# Side-chain replacements in a nanobody modelled against a YbaK/EbsC family protein

The surface covered by the starting nanobody (VHH) was a patch of loops and short strand segments on a YbaK/EbsC family protein from Gammaproteobacteria, mixing aromatic, polar and charged side chains. All structures and outcomes below were computed, with effects on binding judged from predicted complexes and not from experiment.

Target sequence, possibly one domain of the protein: RQAATQEMTLVDTPNAKTIAELVEQFNLPIEKTVKTLLVKAVEDSASPLVALLVRGDHELNEVKAEKLPQVASPLTFATEEEIRALVNAGPGSLGPVNMPVPVIIDRTVAVMSDFAAGANIDGKHYFGINWDRYVATPEVADIRNVVAGDPSPDGKGTLLIKRGIEVGHIFQ

Starting nanobody: EVQLVESGGGVVQPGGSLRLSCVASRIDISFHLMAWYRQTPGNQRDWLATINSGGYTAYADSVKGRFTVSRDNAKNTVYLQMNSLRPEDTALYYCRDFGEGYWGQGTLVTVSS

Co-folded model of the target and the binder:
Amino acid sequence: RQAATQEMTLVDTPNAKTIAELVEQFNLPIEKTVKTLLVKAVEDSASPLVALLVRGDHELNEVKAEKLPQVASPLTFATEEEIRALVNAGPGSLGPVNMPVPVIIDRTVAVMSDFAAGANIDGKHYFGINWDRYVATPEVADIRNVVAGDPSPDGKGTLLIKRGIEVGHIFQ
Amino acid sequence: EVQLVESGGGVVQPGGSLRLSCVASRIDISFHLMAWYRQTPGNQRDWLATINSGGYTAYADSVKGRFTVSRDNAKNTVYLQMNSLRPEDTALYYCRDFGEGYWGQGTLVTVSS
Repeated sequence: RQAATQEMTLVDTPNAKTIAELVEQFNLPIEKTVKTLLVKAVEDSASPLVALLVRGDHELNEVKAEKLPQVASPLTFATEEEIRALVNAGPGSLGPVNMPVPVIIDRTVAVMSDFAAGANIDGKHYFGINWDRYVATPEVADIRNVVAGDPSPDGKGTLLIKRGIEVGHIFQ
Repeated sequence: EVQLVESGGGVVQPGGSLRLSCVASRIDISFHLMAWYRQTPGNQRDWLATINSGGYTAYADSVKGRFTVSRDNAKNTVYLQMNSLRPEDTALYYCRDFGEGYWGQGTLVTVSS
């Protein structure tokens, strides 16, 4: 994990609900943003929802996420009403700091420092978030889609991504 | 008006203890992330400790094991227990609210023999 270089700040973001808006309006590197997706937890969980975090330019892999023991099968995204009932904030303002439901983060998120995410307060974000300073490092898993340039599973090449379809890896 | 008011600062000898309080008025901090900072002249405010609404705490390496942050939501108050104080702990100590972004006015701690 990279060393923290920034102090966390609470930033008003009334007009930024998407990663693209956040990046554009605040000149953030997209790889320093984190998005939070709430899904239904398994029936015997103490919480009805689980928060899944991926880097802002990545996509959740629903098949990988569904295999997590905390996540209900089939994977079902929480509605805005369900989110607001537990977090008291809506989609677009969600993040790991002071999140009242269990959190699981992608391996790429676990190594981030000085990152931005929703503050769990409507229209607000924290910039400069660091693990084990403002929020404990949560459970880590592999939950994102591959991207072009990722190592192949055998470590001997790189992946190609055909538009709209994840192909796993390229045998070379 | 919203206020965070720190108190409990003073002069102590090295090895001594102090307990700081931060009382919030006209804002309910029960569900907010709260933190303590300190500042020496000419320097930026340094993060010391964080406490969230669920009881998670974290500490800067320089104070870990010596300082303890706690909260009493019924009193709308956050505390910083400071033990084994050292001359380098001399600073103005601030409470910070991460829910709406308020700072307190600070309370001075002087550790001097």

Numbering is sequential along each chain and follows no antibody scheme. In the starting model, the nanobody's CDR1 and CDR2 hydrogen-bonded to target Asn98, and CDR2 also lay along target Arg133 to Ala136. CDR3 met target Glu7, Met8 and Tyr126, while framework Tyr37 and Trp47 reached target Glu7 and Arg133, respectively. Each step altered the running best and was compared with it. All replacements were in the nanobody.

## Step 1: His32Thr, Thr50Leu, Asn52His

His32Thr in CDR1, with Thr50Leu and Asn52His in CDR2, underperformed severely in silico. No reliable complex was predicted. His32 and Asn52 had only grazed target Asn98, but Thr50 had hydrogen-bonded to the backbone of target Arg133. Leucine lacks that hydroxyl and is longer, so it may have crowded the site.

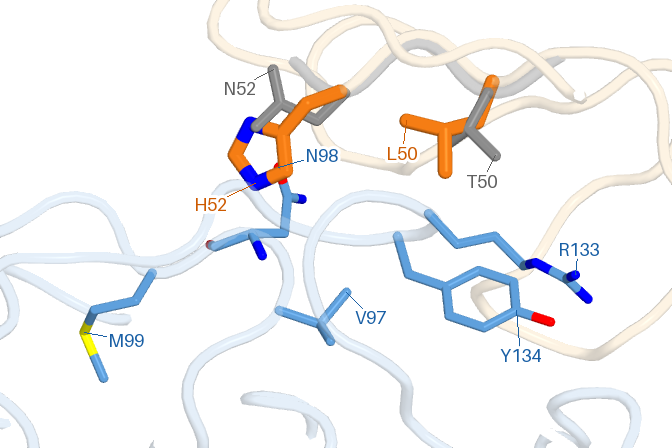
Asn52His and Thr50Leu are laid onto the earlier pose near target Asn98, Arg133 and Tyr134, with old side chains gray, new ones orange and target residues blue. Dashes in these pictures mark polar contacts in a single prediction; the text follows the consensus of the predictions, so the two can differ.

## Step 2: Asn52Ser, Ser53Thr, Tyr56Leu

The CDR2 replacements Asn52Ser, Ser53Thr and Tyr56Leu were predicted to be harmful. Ser52 touched target Asn98 as lightly as before, and Thr53 kept the backbone hydrogen bond to it but lost the side-chain bond. Tyr56 had rested on target Tyr134, Val135 and Ala136, whereas leucine found no stable partner. Contacts with target Glu7 and Arg133 also disappeared. Together, these losses apparently outweighed new contacts, including those of nanobody Tyr37 and Trp47 with target Tyr134.

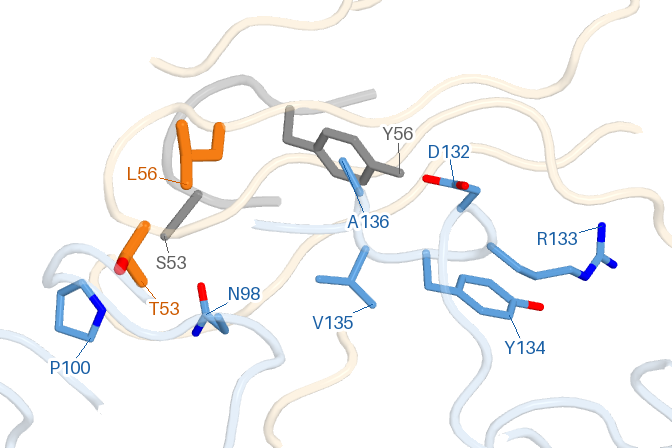
Tyr56Leu and Ser53Thr are shown with target Asn98, Tyr134, Val135 and Ala136.

## Step 3: Phe31Arg, Ser53Thr, Gly99Thr

With Phe31Arg, Ser53Thr and Gly99Thr, the design was far inferior by the score. Its position on the target was uncertain. Phe31 and Ser53 had both hydrogen-bonded to target Asn98, and CDR3 Gly99 had brushed target Leu10, Ile121 and Lys124. Glycine permits tight turns and close approaches, either of which threonine might have prevented.

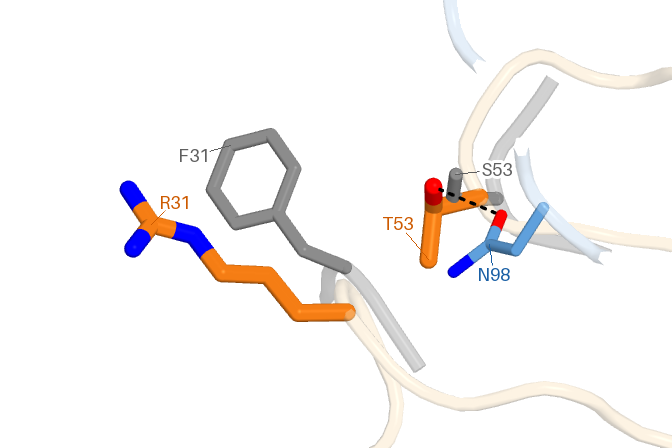
Ser53Thr and Phe31Arg appear beside target Asn98.

## Step 4: Thr50Val, Tyr59Phe, Gly101Asn

Thr50Val, Tyr59Phe and Gly101Asn together outperformed the running best in silico and were carried forward. Valine, similar in shape to threonine but nonpolar, traded the hydrogen bond to target Arg133 for packing against target Tyr134. Nanobody Leu33, Tyr37 and Trp47 also engaged that tyrosine, although Ala58 loosened from target Arg133.

In CDR3, Gly101 had scarcely reached target Leu10, whereas Asn101 lay against it and hydrogen-bonded to its backbone. Position 59 had no lasting target contact in either form. The gain plausibly came from position 50, position 101 or both.

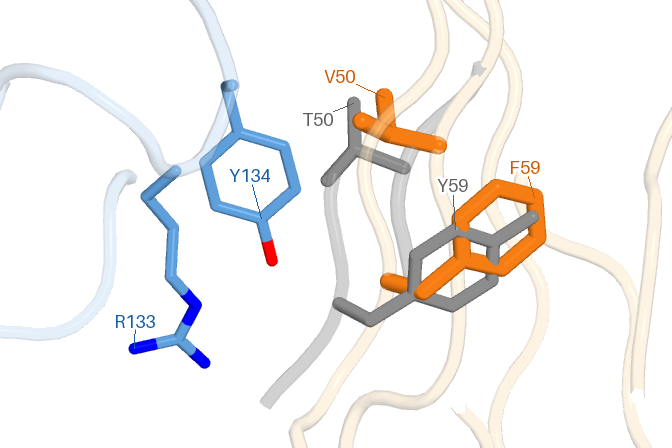
Thr50Val and Tyr59Phe are drawn with target Arg133 and Tyr134.

## Step 5: Tyr56His, Phe98Lys, Gly99Phe

The combination of Tyr56His, Phe98Lys and Gly99Phe was predicted to be very harmful. It gave no dependable pose. Tyr56 had covered target Tyr134 to Ala136 and bonded to the backbone of target Arg133, while Phe98 had nestled among target Met8, Tyr126 and Tyr134. A smaller ring at 56, a charge at 98 and bulk in place of Gly99 could each have disturbed the fit.

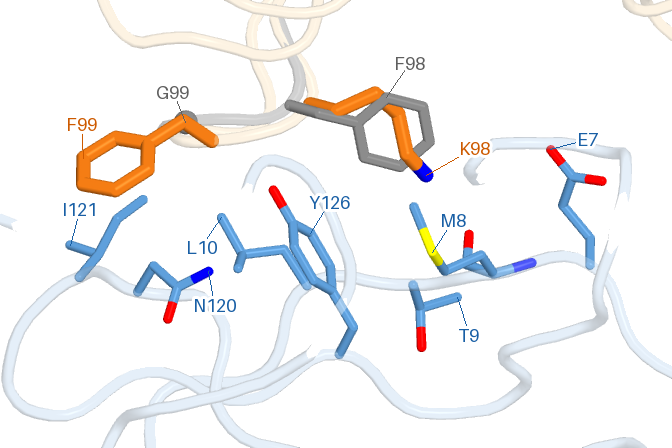
Phe98Lys and Gly99Phe are overlaid on the earlier pose near target Met8, Leu10, Ile121 and Tyr126.

## Step 6: Leu33Val, Val50Leu

Leu33Val paired with Val50Leu underperformed by a wide margin in silico. The variant could not be placed with confidence. Both original side chains had pressed against target Tyr134. Since the pair conserved overall volume and hydrophobicity, the result suggested that shape mattered around this ring.

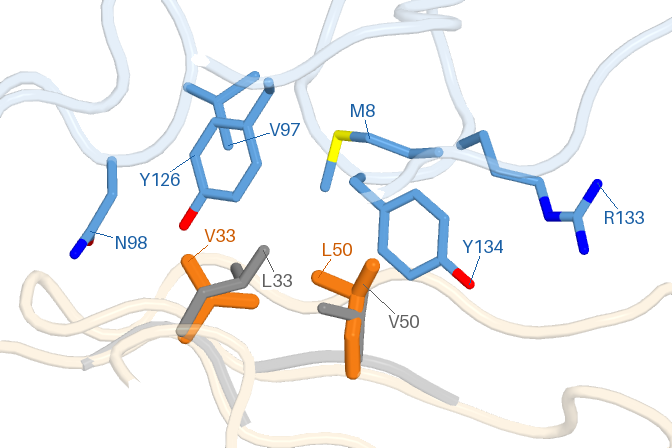
Leu33Val and Val50Leu are superimposed on the earlier pose around target Asn98 and Tyr134.

## Step 7: Val50Leu, Arg96Ile

Val50Leu and Arg96Ile gave a design much inferior by the score. No convincing binding arrangement emerged. CDR3 Arg96, initially salt-bridged to target Glu7, by now only skimmed target Glu7 and Met8. Suspicion therefore fell on leucine replacing valine against target Tyr134, although a structural role for Arg96 remained possible.

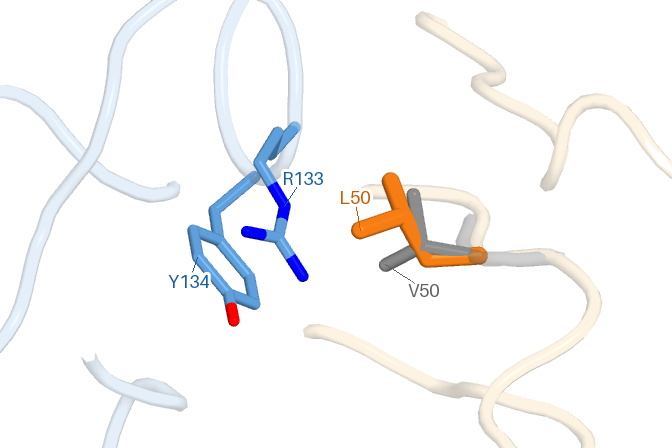
Val50Leu is shown next to target Arg133 and Tyr134.

## Step 8: Phe31Gln, His32Tyr, Val50Trp

Introducing Phe31Gln, His32Tyr and Val50Trp was predicted to do substantial harm. The modelled complex was unreliable. Phe31 had bonded to target Asn98 through its backbone, which glutamine could in principle also do, and His32 had been peripheral. Tryptophan probably needed more room than valine had occupied beside target Tyr134.

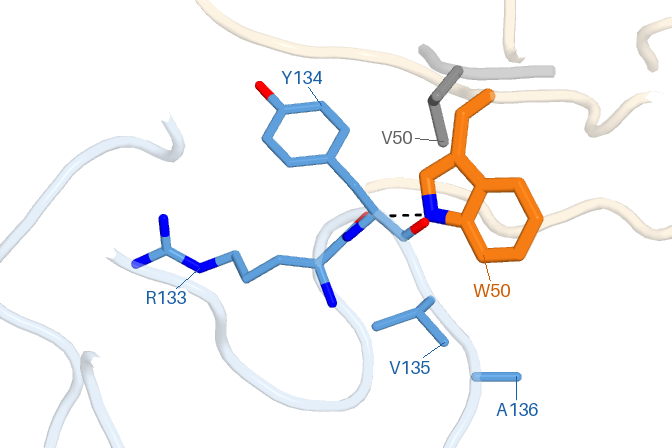
Val50Trp is drawn with target Arg133, Tyr134, Val135 and Ala136.

## Step 9: Leu33Tyr, Gly99Ile, Glu100Lys

The variant carrying Leu33Tyr, Gly99Ile and Glu100Lys greatly underperformed in silico. It had no well-defined pose. Glu100 had formed a salt bridge with target Lys124, so lysine would be expected to turn attraction into repulsion. The other replacements added bulk where Leu33 had met target Tyr134 and where Gly99 had passed close to target Leu10 and Ile121.

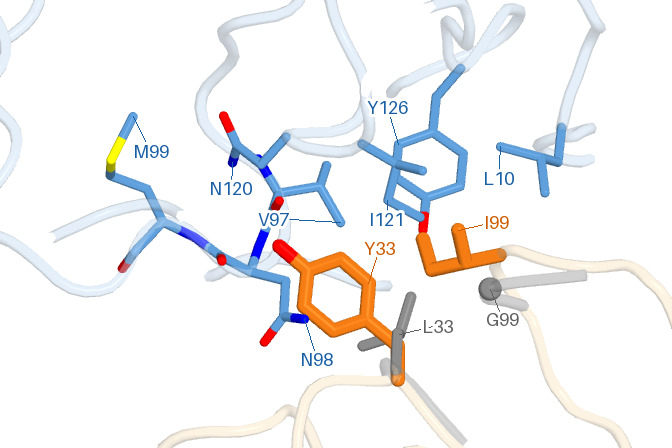
Leu33Tyr and Gly99Ile are placed on the earlier pose near target Leu10, Asn98, Ile121 and Tyr126.

## Step 10: Leu33Val, Asn52Asp, Asn101Ile

Leu33Val, Asn52Asp and Asn101Ile were markedly inferior by the score. The shorter Val33 touched target Asn98 instead of Tyr134, and Asp52 largely lost the packing that Asn52 had made with target Asn98. Ile101 stayed against target Leu10 but, lacking an amide side chain, lost the hydrogen bond to its backbone. Several modest losses may have added up.

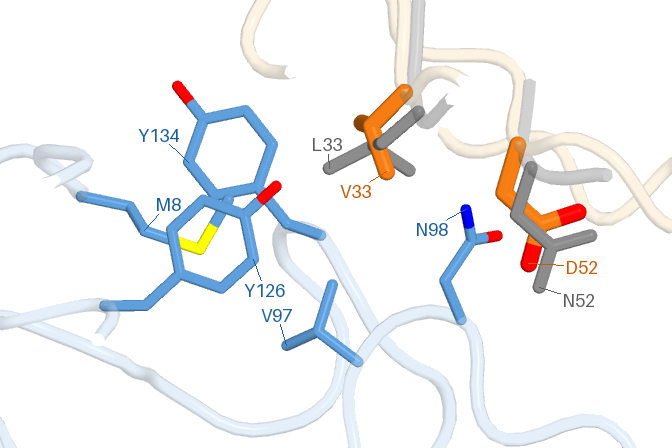
Leu33Val and Asn52Asp appear with target Val97, Asn98 and Tyr134.

## Step 11: Phe31Met, Ser53Asp

Phe31Met with Ser53Asp was predicted to be strongly harmful. The prediction left the nanobody's placement unresolved. Both positions had made backbone hydrogen bonds to target Asn98, and Ser53 had added another through its hydroxyl. Aspartate is charged and cannot donate such a side-chain bond, though loss of the Phe31 ring may also have counted.

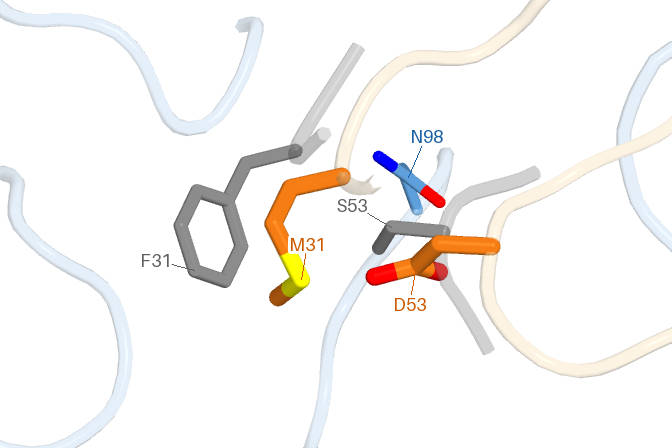
Phe31Met and Ser53Asp are shown near target Asn98.

## Step 12: Ala58Tyr, Phe98Leu

Ala58Tyr and Phe98Leu greatly outperformed the running best in silico, and both were kept. In CDR2, Ala58 had hardly reached target Arg133, whereas tyrosine lay across target Asp132, Val135 and Ala136 and hydrogen-bonded to Asp132. In CDR3, Leu98 gave up phenylalanine's packing on target Met8 and Tyr126, but retained the backbone bond to Tyr126 and the contact with Tyr134.

The pose shifted. Nanobody Phe31 now rested on target Asn88, Leu33 moved from target Tyr134 to Asn98, and Tyr37 released target Glu7 and packed against Tyr134. Tyr56 lost its bond to target Arg133 and lay on target Pro100. The new tyrosine may have supplied an anchor while the smaller leucine allowed the shift, but neither was tested alone.

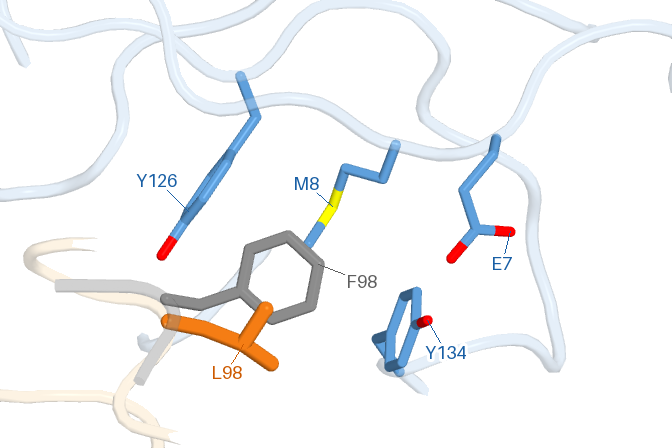
Phe98Leu is drawn among target Glu7, Met8, Tyr126 and Tyr134.

## Step 13: Phe31Asn, Tyr58Ala, Leu98Phe

Phe31Asn, combined with the reversions Tyr58Ala and Leu98Phe, was far inferior by the score. Asn31 kept the backbone bond to target Asn98 but lost the packing on target Asn88, and Ala58 could not reach target Asp132, Val135 or Ala136. Phe98 regained its packing on target Met8 and Tyr126 as the pose moved and older contacts returned, which apparently did not compensate.

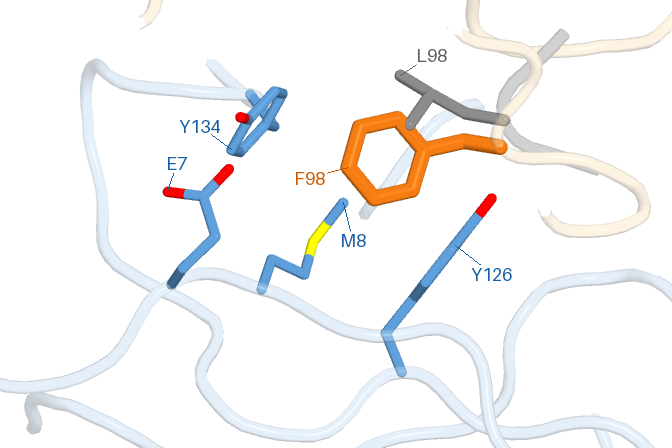
Leu98Phe is shown with target Glu7, Met8, Tyr126 and Tyr134.

## Step 14: Phe31Tyr, Asn52Gln, Leu98Lys

Phe31Tyr, Asn52Gln and Leu98Lys underperformed heavily in silico. Tyr31 preserved phenylalanine's contacts, and Lys98 kept leucine's while adding a salt bridge to target Glu7 and a bond to the backbone of target Met8. However, the longer Gln52, though still against target Asn98, lost asparagine's bond to the backbone of target Met99. Nanobody Tyr58 also let go of target Asp132 and Val135, and Tyr37 stopped packing on target Tyr134. The new polar contacts seemed a poor exchange, perhaps because burying a charge is costly.

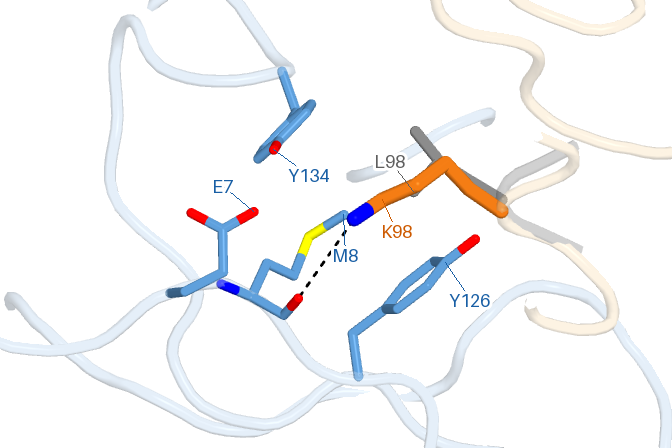
Leu98Lys appears with target Glu7, Met8, Tyr126 and Tyr134.

## Step 15: Phe31Lys, Tyr58Ser, Leu98Phe

A large harmful effect was predicted for Phe31Lys, Tyr58Ser and Leu98Phe. Lys31 retained only the backbone bond to target Asn98. Ser58 bonded to the backbone of target Arg133 but covered none of the tyrosine's former patch, suggesting that a hydroxyl could not substitute for the ring. Phe98 again packed on target Met8 and Tyr126, and the shifted pose lost the bond from nanobody Asn52 to target Met99.

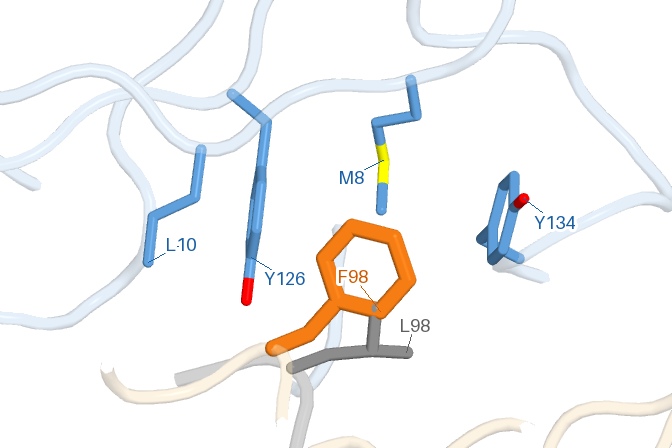
Leu98Phe is pictured beside target Met8, Leu10, Tyr126 and Tyr134.

## Step 16: Phe31Val, Leu33Ala, Tyr56Phe

Phe31Val, Leu33Ala and Tyr56Phe left the design much inferior by the score. No trustworthy pose was found. The original residues had rested on target Asn88, Asn98 and Pro100, respectively. Phenylalanine kept a ring at 56, so shrinking both CDR1 side chains was the likelier cause.

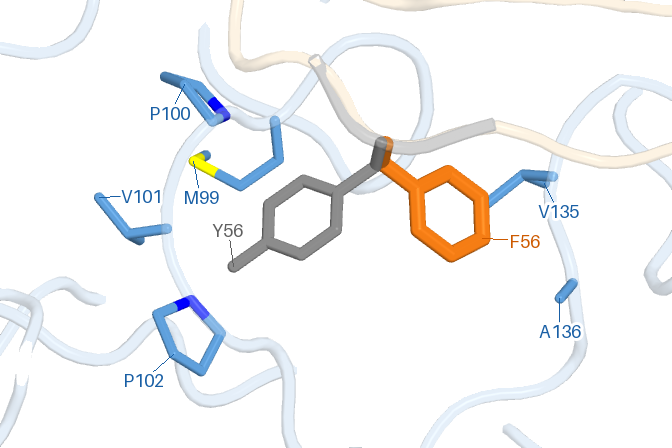
Tyr56Phe is overlaid on the earlier pose near target Pro100, Val135 and Ala136.

## Step 17: Leu33Tyr, Tyr58Met

Leu33Tyr with Tyr58Met underperformed sharply in silico. The complex was poorly determined. Tyrosine may have been too large for leucine's place against target Asn98, while methionine offered neither the flat ring nor the hydroxyl with which Tyr58 had engaged target Asp132, Val135 and Ala136.

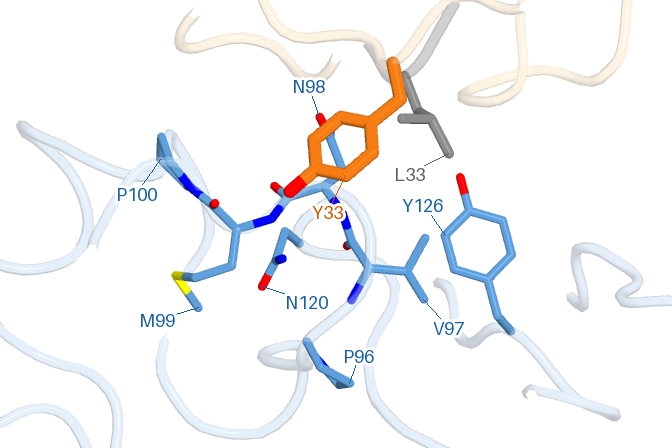
Leu33Tyr is set onto the earlier pose near target Val97, Asn98, Met99 and Tyr126.

## Step 18: Asn52Leu, Tyr56Gln, Asn101Pro

Asn52Leu, Tyr56Gln and Asn101Pro were predicted to be highly harmful. No credible pose resulted. Leucine lacked the amide of Asn52, which had bonded to target Met99, and glutamine removed the ring lying on target Pro100. Asn101 by then only brushed target Leu10, but proline could have distorted CDR3.

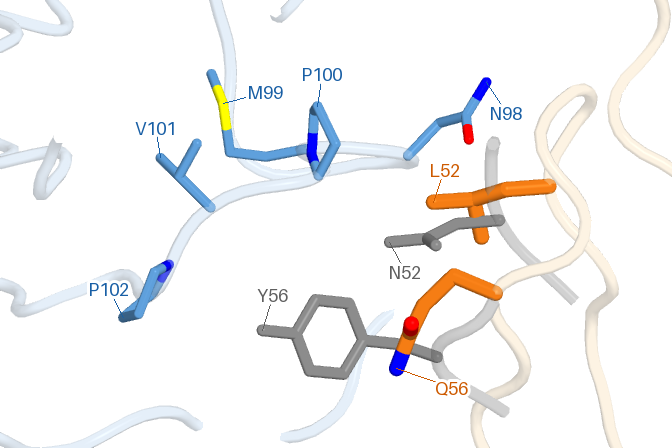
Asn52Leu and Tyr56Gln are shown with target Asn98, Met99 and Pro100.

## The resulting design

The best design overall came from step 12 and carried Thr50Val, Ala58Tyr, Tyr59Phe, Phe98Leu and Gly101Asn. It far outperformed the starting nanobody in silico, and its interface was predicted with confidence.

Final nanobody: EVQLVESGGGVVQPGGSLRLSCVASRIDISFHLMAWYRQTPGNQRDWLAVINSGGYTYFADSVKGRFTVSRDNAKNTVYLQMNSLRPEDTALYYCRDLGENYWGQGTLVTVSS

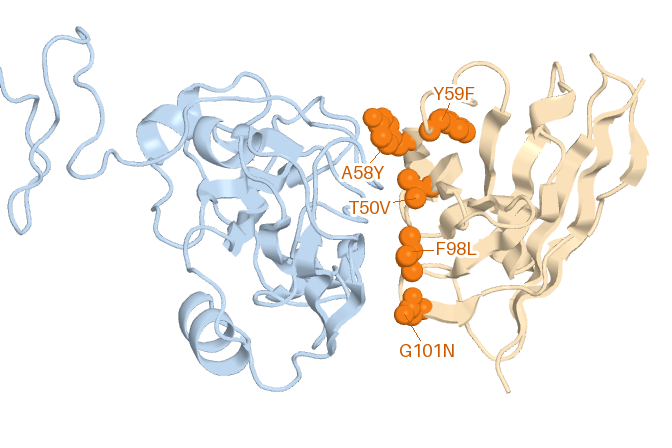
The whole final complex is shown with the target pale blue, the nanobody pale orange and side chains that differ from the start as orange spheres.

## What the predictions favored on this target

The predictions favored enclosing target Tyr134 with nanobody Tyr37, Trp47, a compact valine at 50 and leucine at 98. They also favored tyrosine at 58, whose ring and hydroxyl suited target Asp132, Val135 and Ala136. The target loop around Asn98 was best met by leucine at 33 and small, neutral hydrogen-bonding side chains, Asn52 and Ser53. On either side, the rings of nanobody Phe31 and Tyr56 covered target Asn88 and Pro100. In CDR3, the backbone at 98 bonded to target Tyr126, and an acidic residue at 100 paired with target Lys124.

The predictions disfavored designs with leucine or tryptophan at 50, smaller or aromatic residues at 33, any tested side chain in place of Gly99, lysine at 98 or 100, or loss of the tyrosine at 58. Because every step combined replacements, these preferences remained inferences about individual positions.